A tryptophan on a strand of L-2,4-diaminobutyric acid acetyltransferase marks this binding site, beside a helix rich in nonpolar residues and a long loop carrying phenylalanines and glutamates.

Target sequence: MNHHLELRPPTSTEGPALWQLVRATGVLEPNSAYAYALLCRDFSETCLVAEVKEDGIEGDLVAFVTAYRPPARPEAVFVWQIGVHPRAQGQGLGRRLLLELLRRPAAADATHLEATVGVSNTASARLFQSVARELGAPCEILPWFTERHFPSPEGRAPPHEDEPLYRIGPLRRRNA

Starting design, a helical minibinder of 64 residues: SEAEREIEKAESIIEKYAEFFEKHPEFSYLKNIKDENGNLDRRKYGALMLEMHQIAKHFGLSLN

Here is the predicted structure of the unmutated complex.
């Protein structure tokens, strides 16, 4: 079906398309449109989209990974979100995106791949663990935002489930 | 200018969550959004916006 997929960075103006793709997954939380605009404008070198390409016809975006190098952990590529349109699921595209991300020049010297994964998100947990196995790298699952609950203006418990950090590495760059 | 608006937005976010930053000094690095010349560093600005979003969701802070 999608045999002519191109994995490429988003263009600087594809924030709206990315936002729409997130909504189309039906399972990812939409973030503000501004977040996707920033990712496409300033972080495109660590982001990828999968575009269906056909001769003479522009294709749709059917998958994405958004990521950046955190200032506090510059050795890592932190995956902010990864998603695959339902029509393109079941073909290992999420794995392809993560592996291609690690080959990008901006990620080539990173020693770790990271993501926070909610405890109920078994699909993402399996994805990151399978990527770790393929790379021959350890996958640590670490407390992230530990269970301390500090006052906010509302003084409420966190609205989100626990999201441990999956930290894959150190990475071995055998093809370099 | 766009950079001036982004600096103002960052300062607004930092002030909005000032109590959080006081109680969680391990996140104070996020407040540093300028380069060595005092100009906006777009990567640090983006990191503030993206990481603060995750922090706010985890700690139940207002996102608006």

All structures and outcomes here are computed predictions, and none has been tested experimentally. Each candidate makes swaps in the template, meaning the best binder so far. At the outset, the binder's third helix supplies most of the interface.

The first candidate combines E2K, K9M, E26L and L50H. Binder Glu2 and Glu26 pair with target Arg41 and Arg148, Lys9 rests on target Tyr34, and Leu50 sits among the target's Ala35, Leu39, Phe43, Tyr68 and Trp80. The result is a far poorer predicted binder, with no reliable pose. Polar histidine may be unwelcome in that greasy pocket, though both salt bridges are also given up.

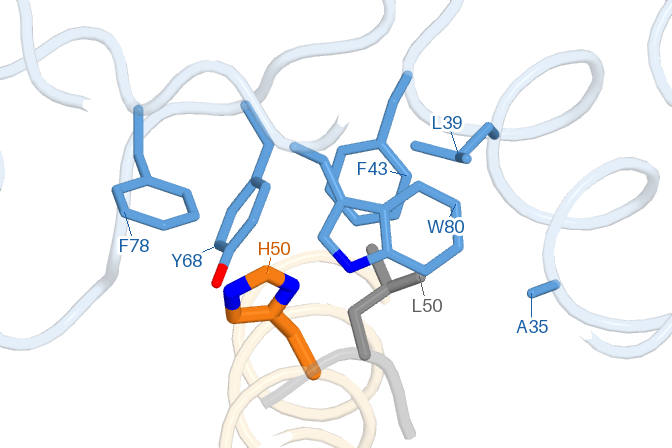
L50H overlaid on the template's pose near target Leu39, Phe43 and Trp80, with the old side chain gray, the new one orange and target residues blue. The close-ups each come from a single predicted structure, whose polar contacts are dashed; some don't hold up in repeat predictions, and the text doesn't count them.

R43Y replaces a third-helix arginine that touches target Phe43 and pairs with target Glu45. Predicted binding is essentially unchanged, and the swap is not kept. The tyrosine still meets Phe43 and hydrogen-bonds to the backbone of target Arg69, perhaps an even trade for the salt bridge.

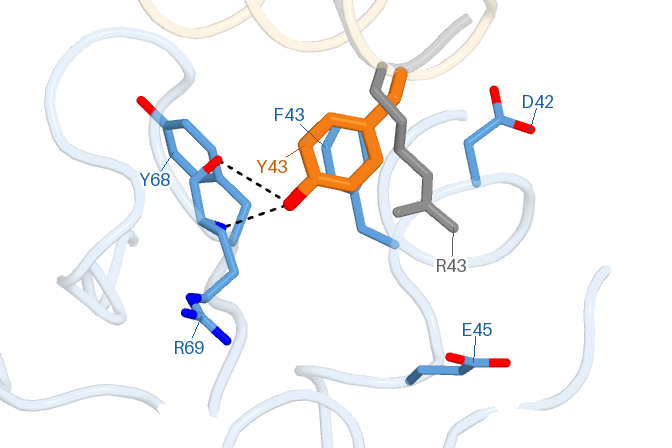
R43Y beside target Phe43, Glu45 and Arg69.

Next come R42H, M49F, H58N and S62R. Binder Arg42 lies against target Asp42 and near Arg41, Met49 touches target Leu38, and His58 touches target Phe145, while loop residue Ser62 has no regular partner. This candidate is predicted to bind far more weakly. It cannot be placed with confidence, leaving the cause unresolved.

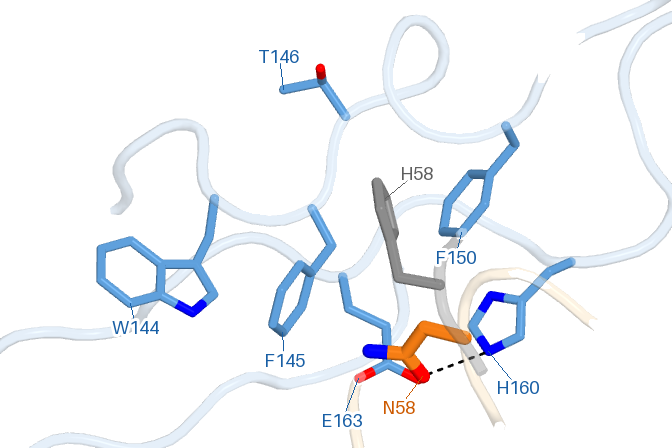
H58N near target Phe145, His160 and Glu163.

I55G removes a third-helix side chain that leans on target Phe145. Predicted binding is much weaker, and no dependable pose remains. Glycine probably costs both nonpolar contact and helix stability.

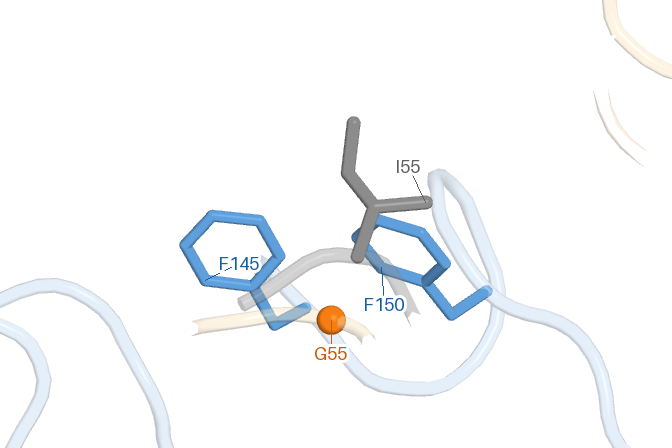
I55G facing target Phe145 and Phe150.

L50I, E51L and G60L alter the binder's pocket leucine, a glutamate hydrogen-bonded to target Tyr68, and a loop glycine with no lasting contact. They give a far poorer predicted binder whose placement is uncertain. Isoleucine branches next to the backbone and may fit the pocket badly, but its effect is not isolated.

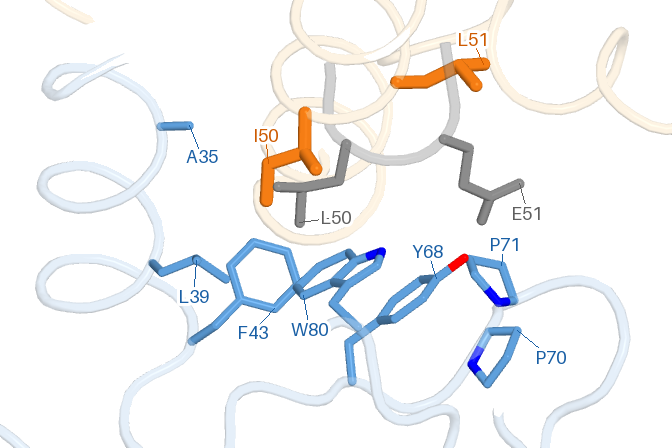
L50I and E51L near target Leu39, Tyr68 and Trp80.

In E6Q, R42F and G46M, the outgoing Glu6 pairs with target Arg41, Arg42 meets target Asp42, and Gly46 grazes target Phe43. The candidate is expected to bind far more weakly and finds no convincing pose. Crowding where the glycine stood, or loss of the salt bridge, could be responsible.

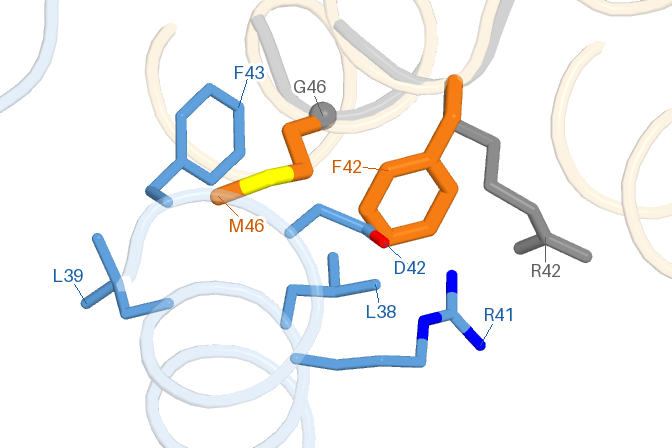
R42F and G46M overlaid on the template's pose, near target Arg41, Asp42 and Phe43.

F27R changes a second-helix phenylalanine lying against target Phe145. This is a better predicted binder and becomes the template. Arg27 forms a salt bridge with target Glu147, and the pose shifts: binder Tyr17 and Phe20 reach target Phe150, and binder Glu19 reaches Pro151. Binder Lys57 loses its salt bridge to target Glu29, and Phe59 leaves target Phe145. The new charge pair and wider coverage of the loop appear to outweigh those losses.

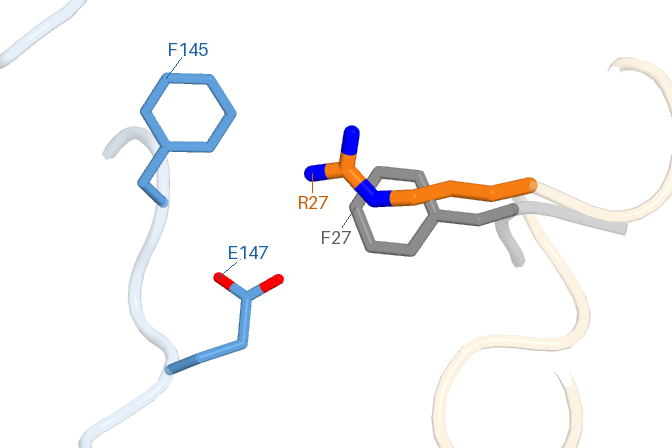
F27R with target Phe145 and Glu147.

H58E replaces a third-helix histidine that now touches target Phe145 and Pro159, hydrogen-bonds to Glu163, and shares a backbone hydrogen bond with His160. The swap makes a much poorer predicted binder. Glu58 still reaches Phe145 and His160, but its negative charge sits near target Glu163. Repulsion is the likely problem, and binder contacts with target Pro151 also disappear.

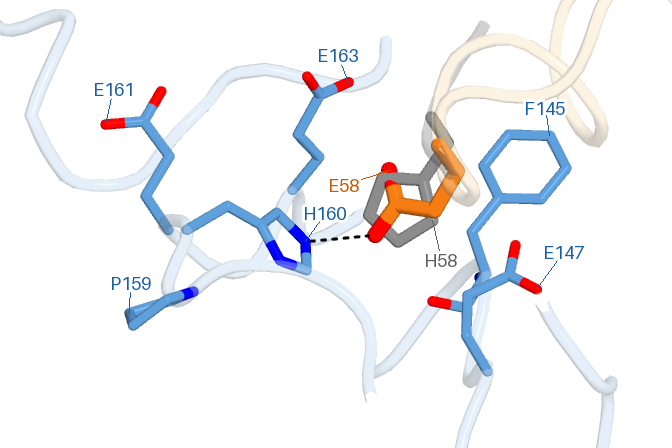
H58E among target Phe145, His160 and Glu163.

K9E, M49I and Q54A follow. Binder Lys9 and Met49 both touch target Tyr34, with Met49 also on Leu38, while binder Gln54 meets target Phe78 and Phe145 and hydrogen-bonds to Thr116. Modelled binding is far weaker, without a trustworthy pose. Shorter side chains may leave these surfaces poorly covered.

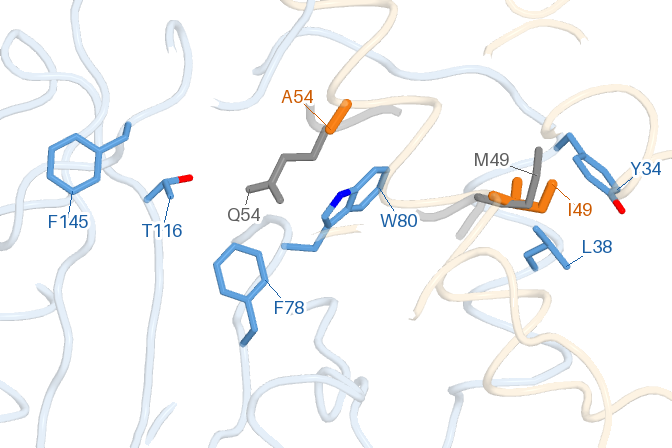
Q54A and M49I near target Tyr34, Leu38 and Phe78.

Another candidate carries R27F, Y45F, M49R and Q54K. Binder Arg27 pairs with target Glu147, Tyr45 hydrogen-bonds to target Tyr34, Met49 covers target Tyr34 and Leu38, and Gln54 meets target Phe78, Thr116 and Phe145. It is a far poorer predicted binder, with no settled placement. Removing polar links while putting charges against nonpolar surfaces plausibly explains this.

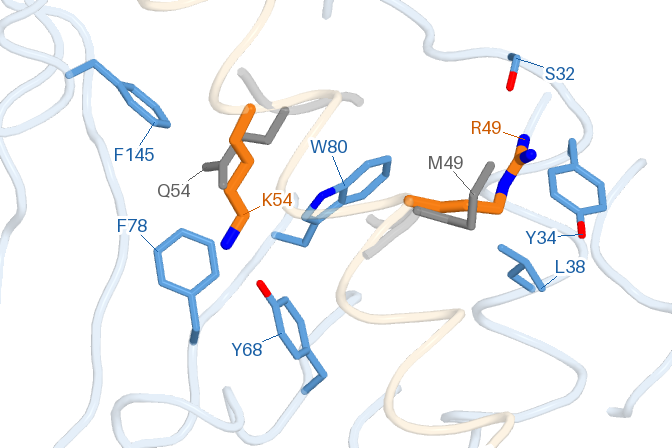
Q54K and M49R overlaid on the template's pose, near target Tyr34, Leu38 and Phe78.

F20L, R43Y and K57R act at separate spots. Binder Phe20 touches target Phe150 and Pro151, Arg43 touches target Phe43 and the Asp42 backbone, and Lys57 rests on target Glu29. The combination is predicted to bind more tightly, and all three swaps enter the template. Leu20 meets target Glu147 and Phe150, Tyr43 bonds to the target's Arg69 backbone, and Arg57 adds target His160 and a salt bridge with Glu163. Elsewhere, binder Arg27 and Gln54 gain hydrogen bonds to the target backbone, while Glu51 loses its bond to target Tyr68. Since R43Y alone was neutral earlier, the other swaps may matter more.

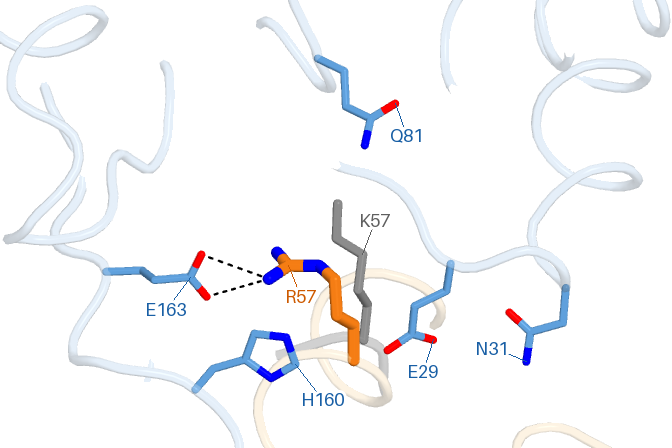
K57R near target Glu29, His160 and Glu163.

R27Y, H53Y, R57K and L61V replace the arginines paired with target Glu147 and Glu163, a histidine on target Ala35, and a loop leucine on target Phe150. Binding is predicted to be weaker. Tyr27 finds target Phe150 and Tyr53 spreads around target Tyr34, but Val61 only brushes target Pro153. Both salt bridges are gone, which the added packing apparently cannot offset.

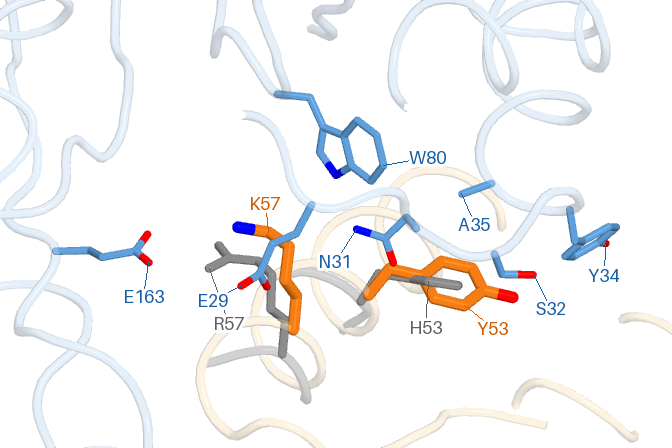
H53Y and R57K near target Glu29, Tyr34, Ala35 and Glu163.

R27M, Y29F, L50A and E51M are tried together. Binder Arg27 engages target Trp144 and Glu147, Tyr29 touches target Ala72, Leu50 fills the pocket, and Glu51 skims target Tyr68 and Trp144. A far poorer predicted binder results, lacking a credible pose. An underfilled pocket and a missing salt bridge are both reasonable suspects.

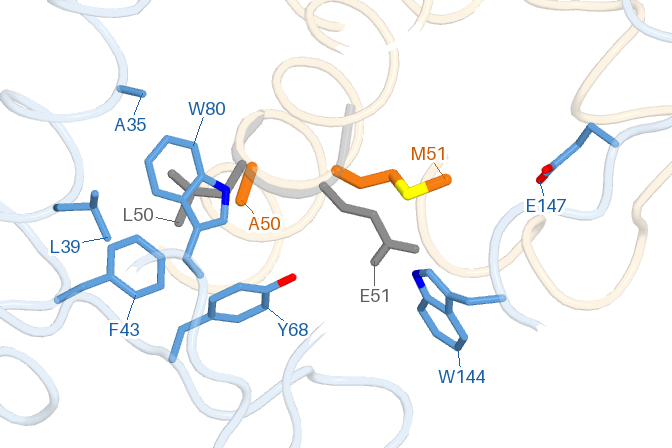
L50A and E51M overlaid on the template's pose, near target Phe43, Tyr68 and Trp80.

Q54L exchanges a third-helix glutamine that lies on target Phe78 and Trp80 and hydrogen-bonds to the latter's backbone. This candidate is predicted to bind more weakly. Leucine touches both rings and target Phe145, but its side chain cannot hydrogen-bond, and binder Arg27 loses its salt bridge to target Glu147. Those polar losses may account for the decline in this setting.

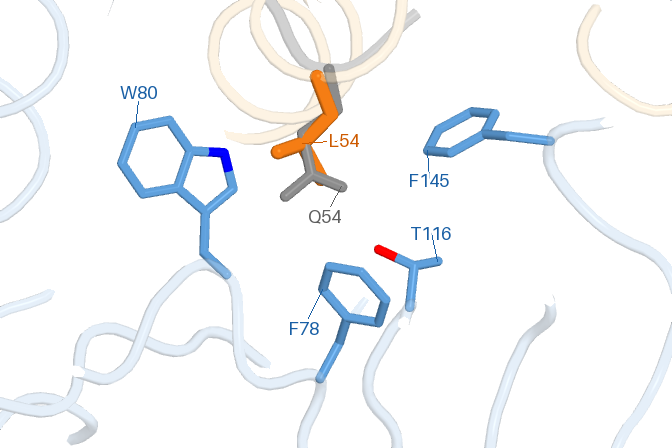
Q54L with target Phe78, Trp80 and Phe145.

H24R, Y43K and Q54A alter a loop histidine on target Glu147, the tyrosine on target Phe43 and Arg69, and that same glutamine. The candidate is a much poorer predicted binder and cannot be placed reliably. Lost packing and hydrogen bonds along the third helix could both contribute.

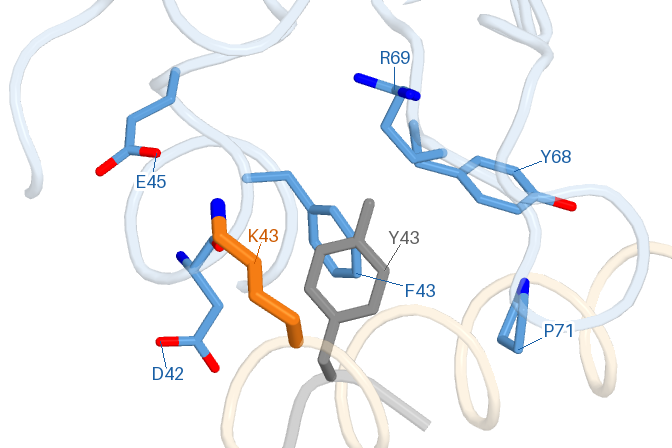
Y43K beside target Phe43, Glu45 and Arg69.

E19V, K23R, L48F and Q54L mostly concern the periphery. Binder Glu19 and Leu48 have no persistent partners and Lys23 grazes target His149, whereas Gln54 engages target Phe78 and Trp80. The result is a better predicted binder, and all four swaps are carried forward. Val19 and Arg23 just brush target Pro151, Phe48 makes no steady contact, and Leu54 rests on target Phe78 and Trp80, while Arg57 lets go of target His160. These contacts do not explain the gain. Because Q54L alone was unfavorable, its companions presumably help, perhaps through the binder's own fold.

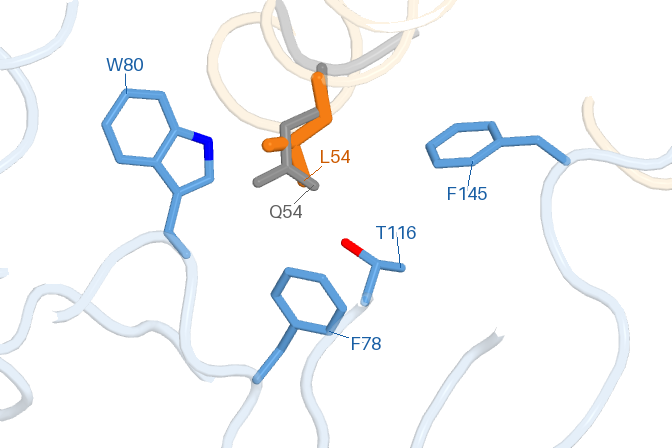
Q54L near target Phe78, Trp80 and Thr116.

L50W enlarges the binder residue enclosed by target Ala35, Leu39, Phe43, Tyr68 and Trp80. Predicted binding weakens sharply. The new ring reaches target Asn31 and Tyr36 but leaves Phe43 and Tyr68, suggesting that it is too large to sit where leucine does.

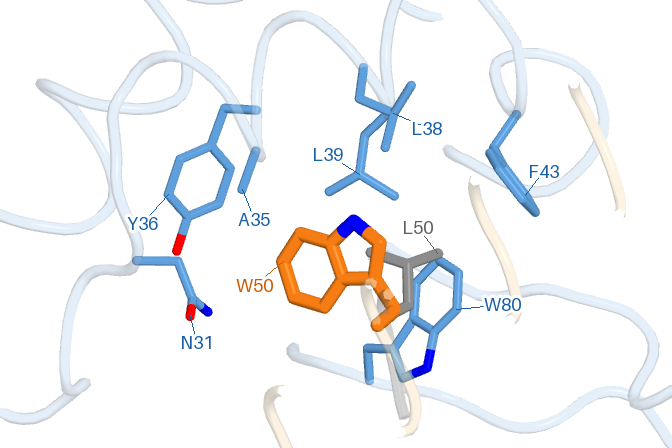
L50W among target Asn31, Ala35, Leu39 and Trp80.

In E6F, Y45K, M49Q and E51F, the outgoing Glu6 pairs with target Arg41, Tyr45 and Met49 cover target Tyr34 and Leu38, and Glu51 skims target Tyr68 and Trp144. This candidate is predicted to bind far more weakly. The pose shifts, Phe6 and Lys45 find no stable partners, and Phe51 remains marginal, although Gln49 hydrogen-bonds to target Tyr34. Binder Glu2 also loses target Arg41, so a loosened hold on that target helix seems the likely cause.

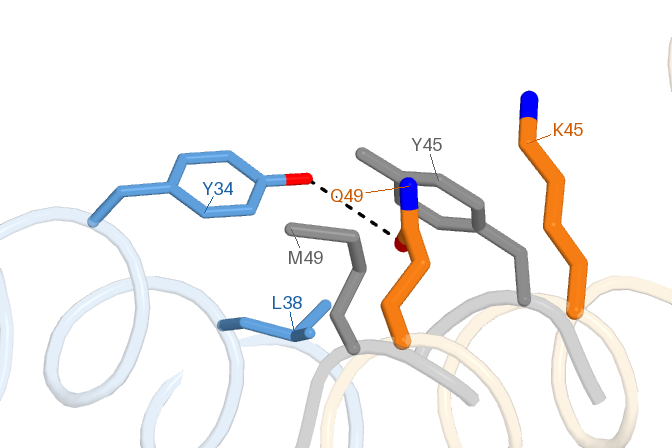
M49Q and Y45K facing target Tyr34 and Leu38.

The best design overall carries E19V, F20L, K23R, F27R, R43Y, L48F, Q54L and K57R. It is a far better predicted binder than the start, with a confidently modelled interface.

Final sequence: SEAEREIEKAESIIEKYAVLFERHPERSYLKNIKDENGNLDRYKYGAFMLEMHLIARHFGLSLN

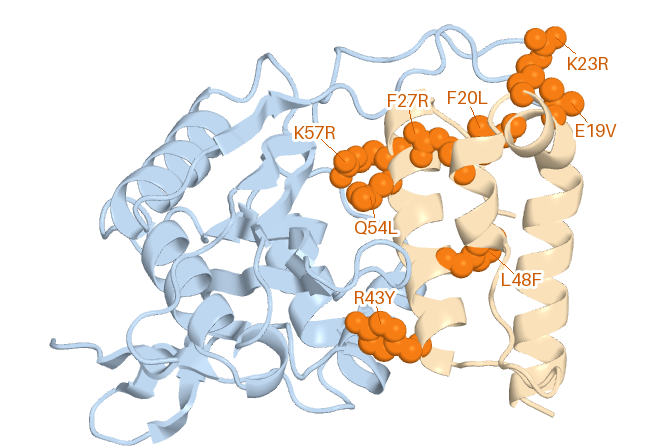
The final complex, with the target pale blue, the binder pale orange and side chains that differ from the start as orange spheres.

The predictions favor a nonpolar face on the binder's third helix, centered on Leu50 in the pocket beside target Trp80. Binder Tyr45 and Met49 cover target Tyr34 and Leu38, while binder Ile55 and Phe59 cover target Phe145 and Phe150, with Tyr17, Leu20 and Leu61 of the binder also meeting Phe150. Leucine at binder position 54 is favored only alongside its companion swaps, and position 43 accepts arginine or tyrosine.

Around that face, the predictions favor complementary polar groups: binder Arg27 for target Glu147, binder Arg57 and His58 for target Glu163, and binder Glu2 and Glu6 for target Arg41. The clearest things to avoid, each shown by a single swap, are tryptophan at binder position 50, glycine at 55 and glutamate at 58. Other replacements for Leu50, and charges at 45 or 49, also look unfavorable, though that evidence comes only from combined swaps.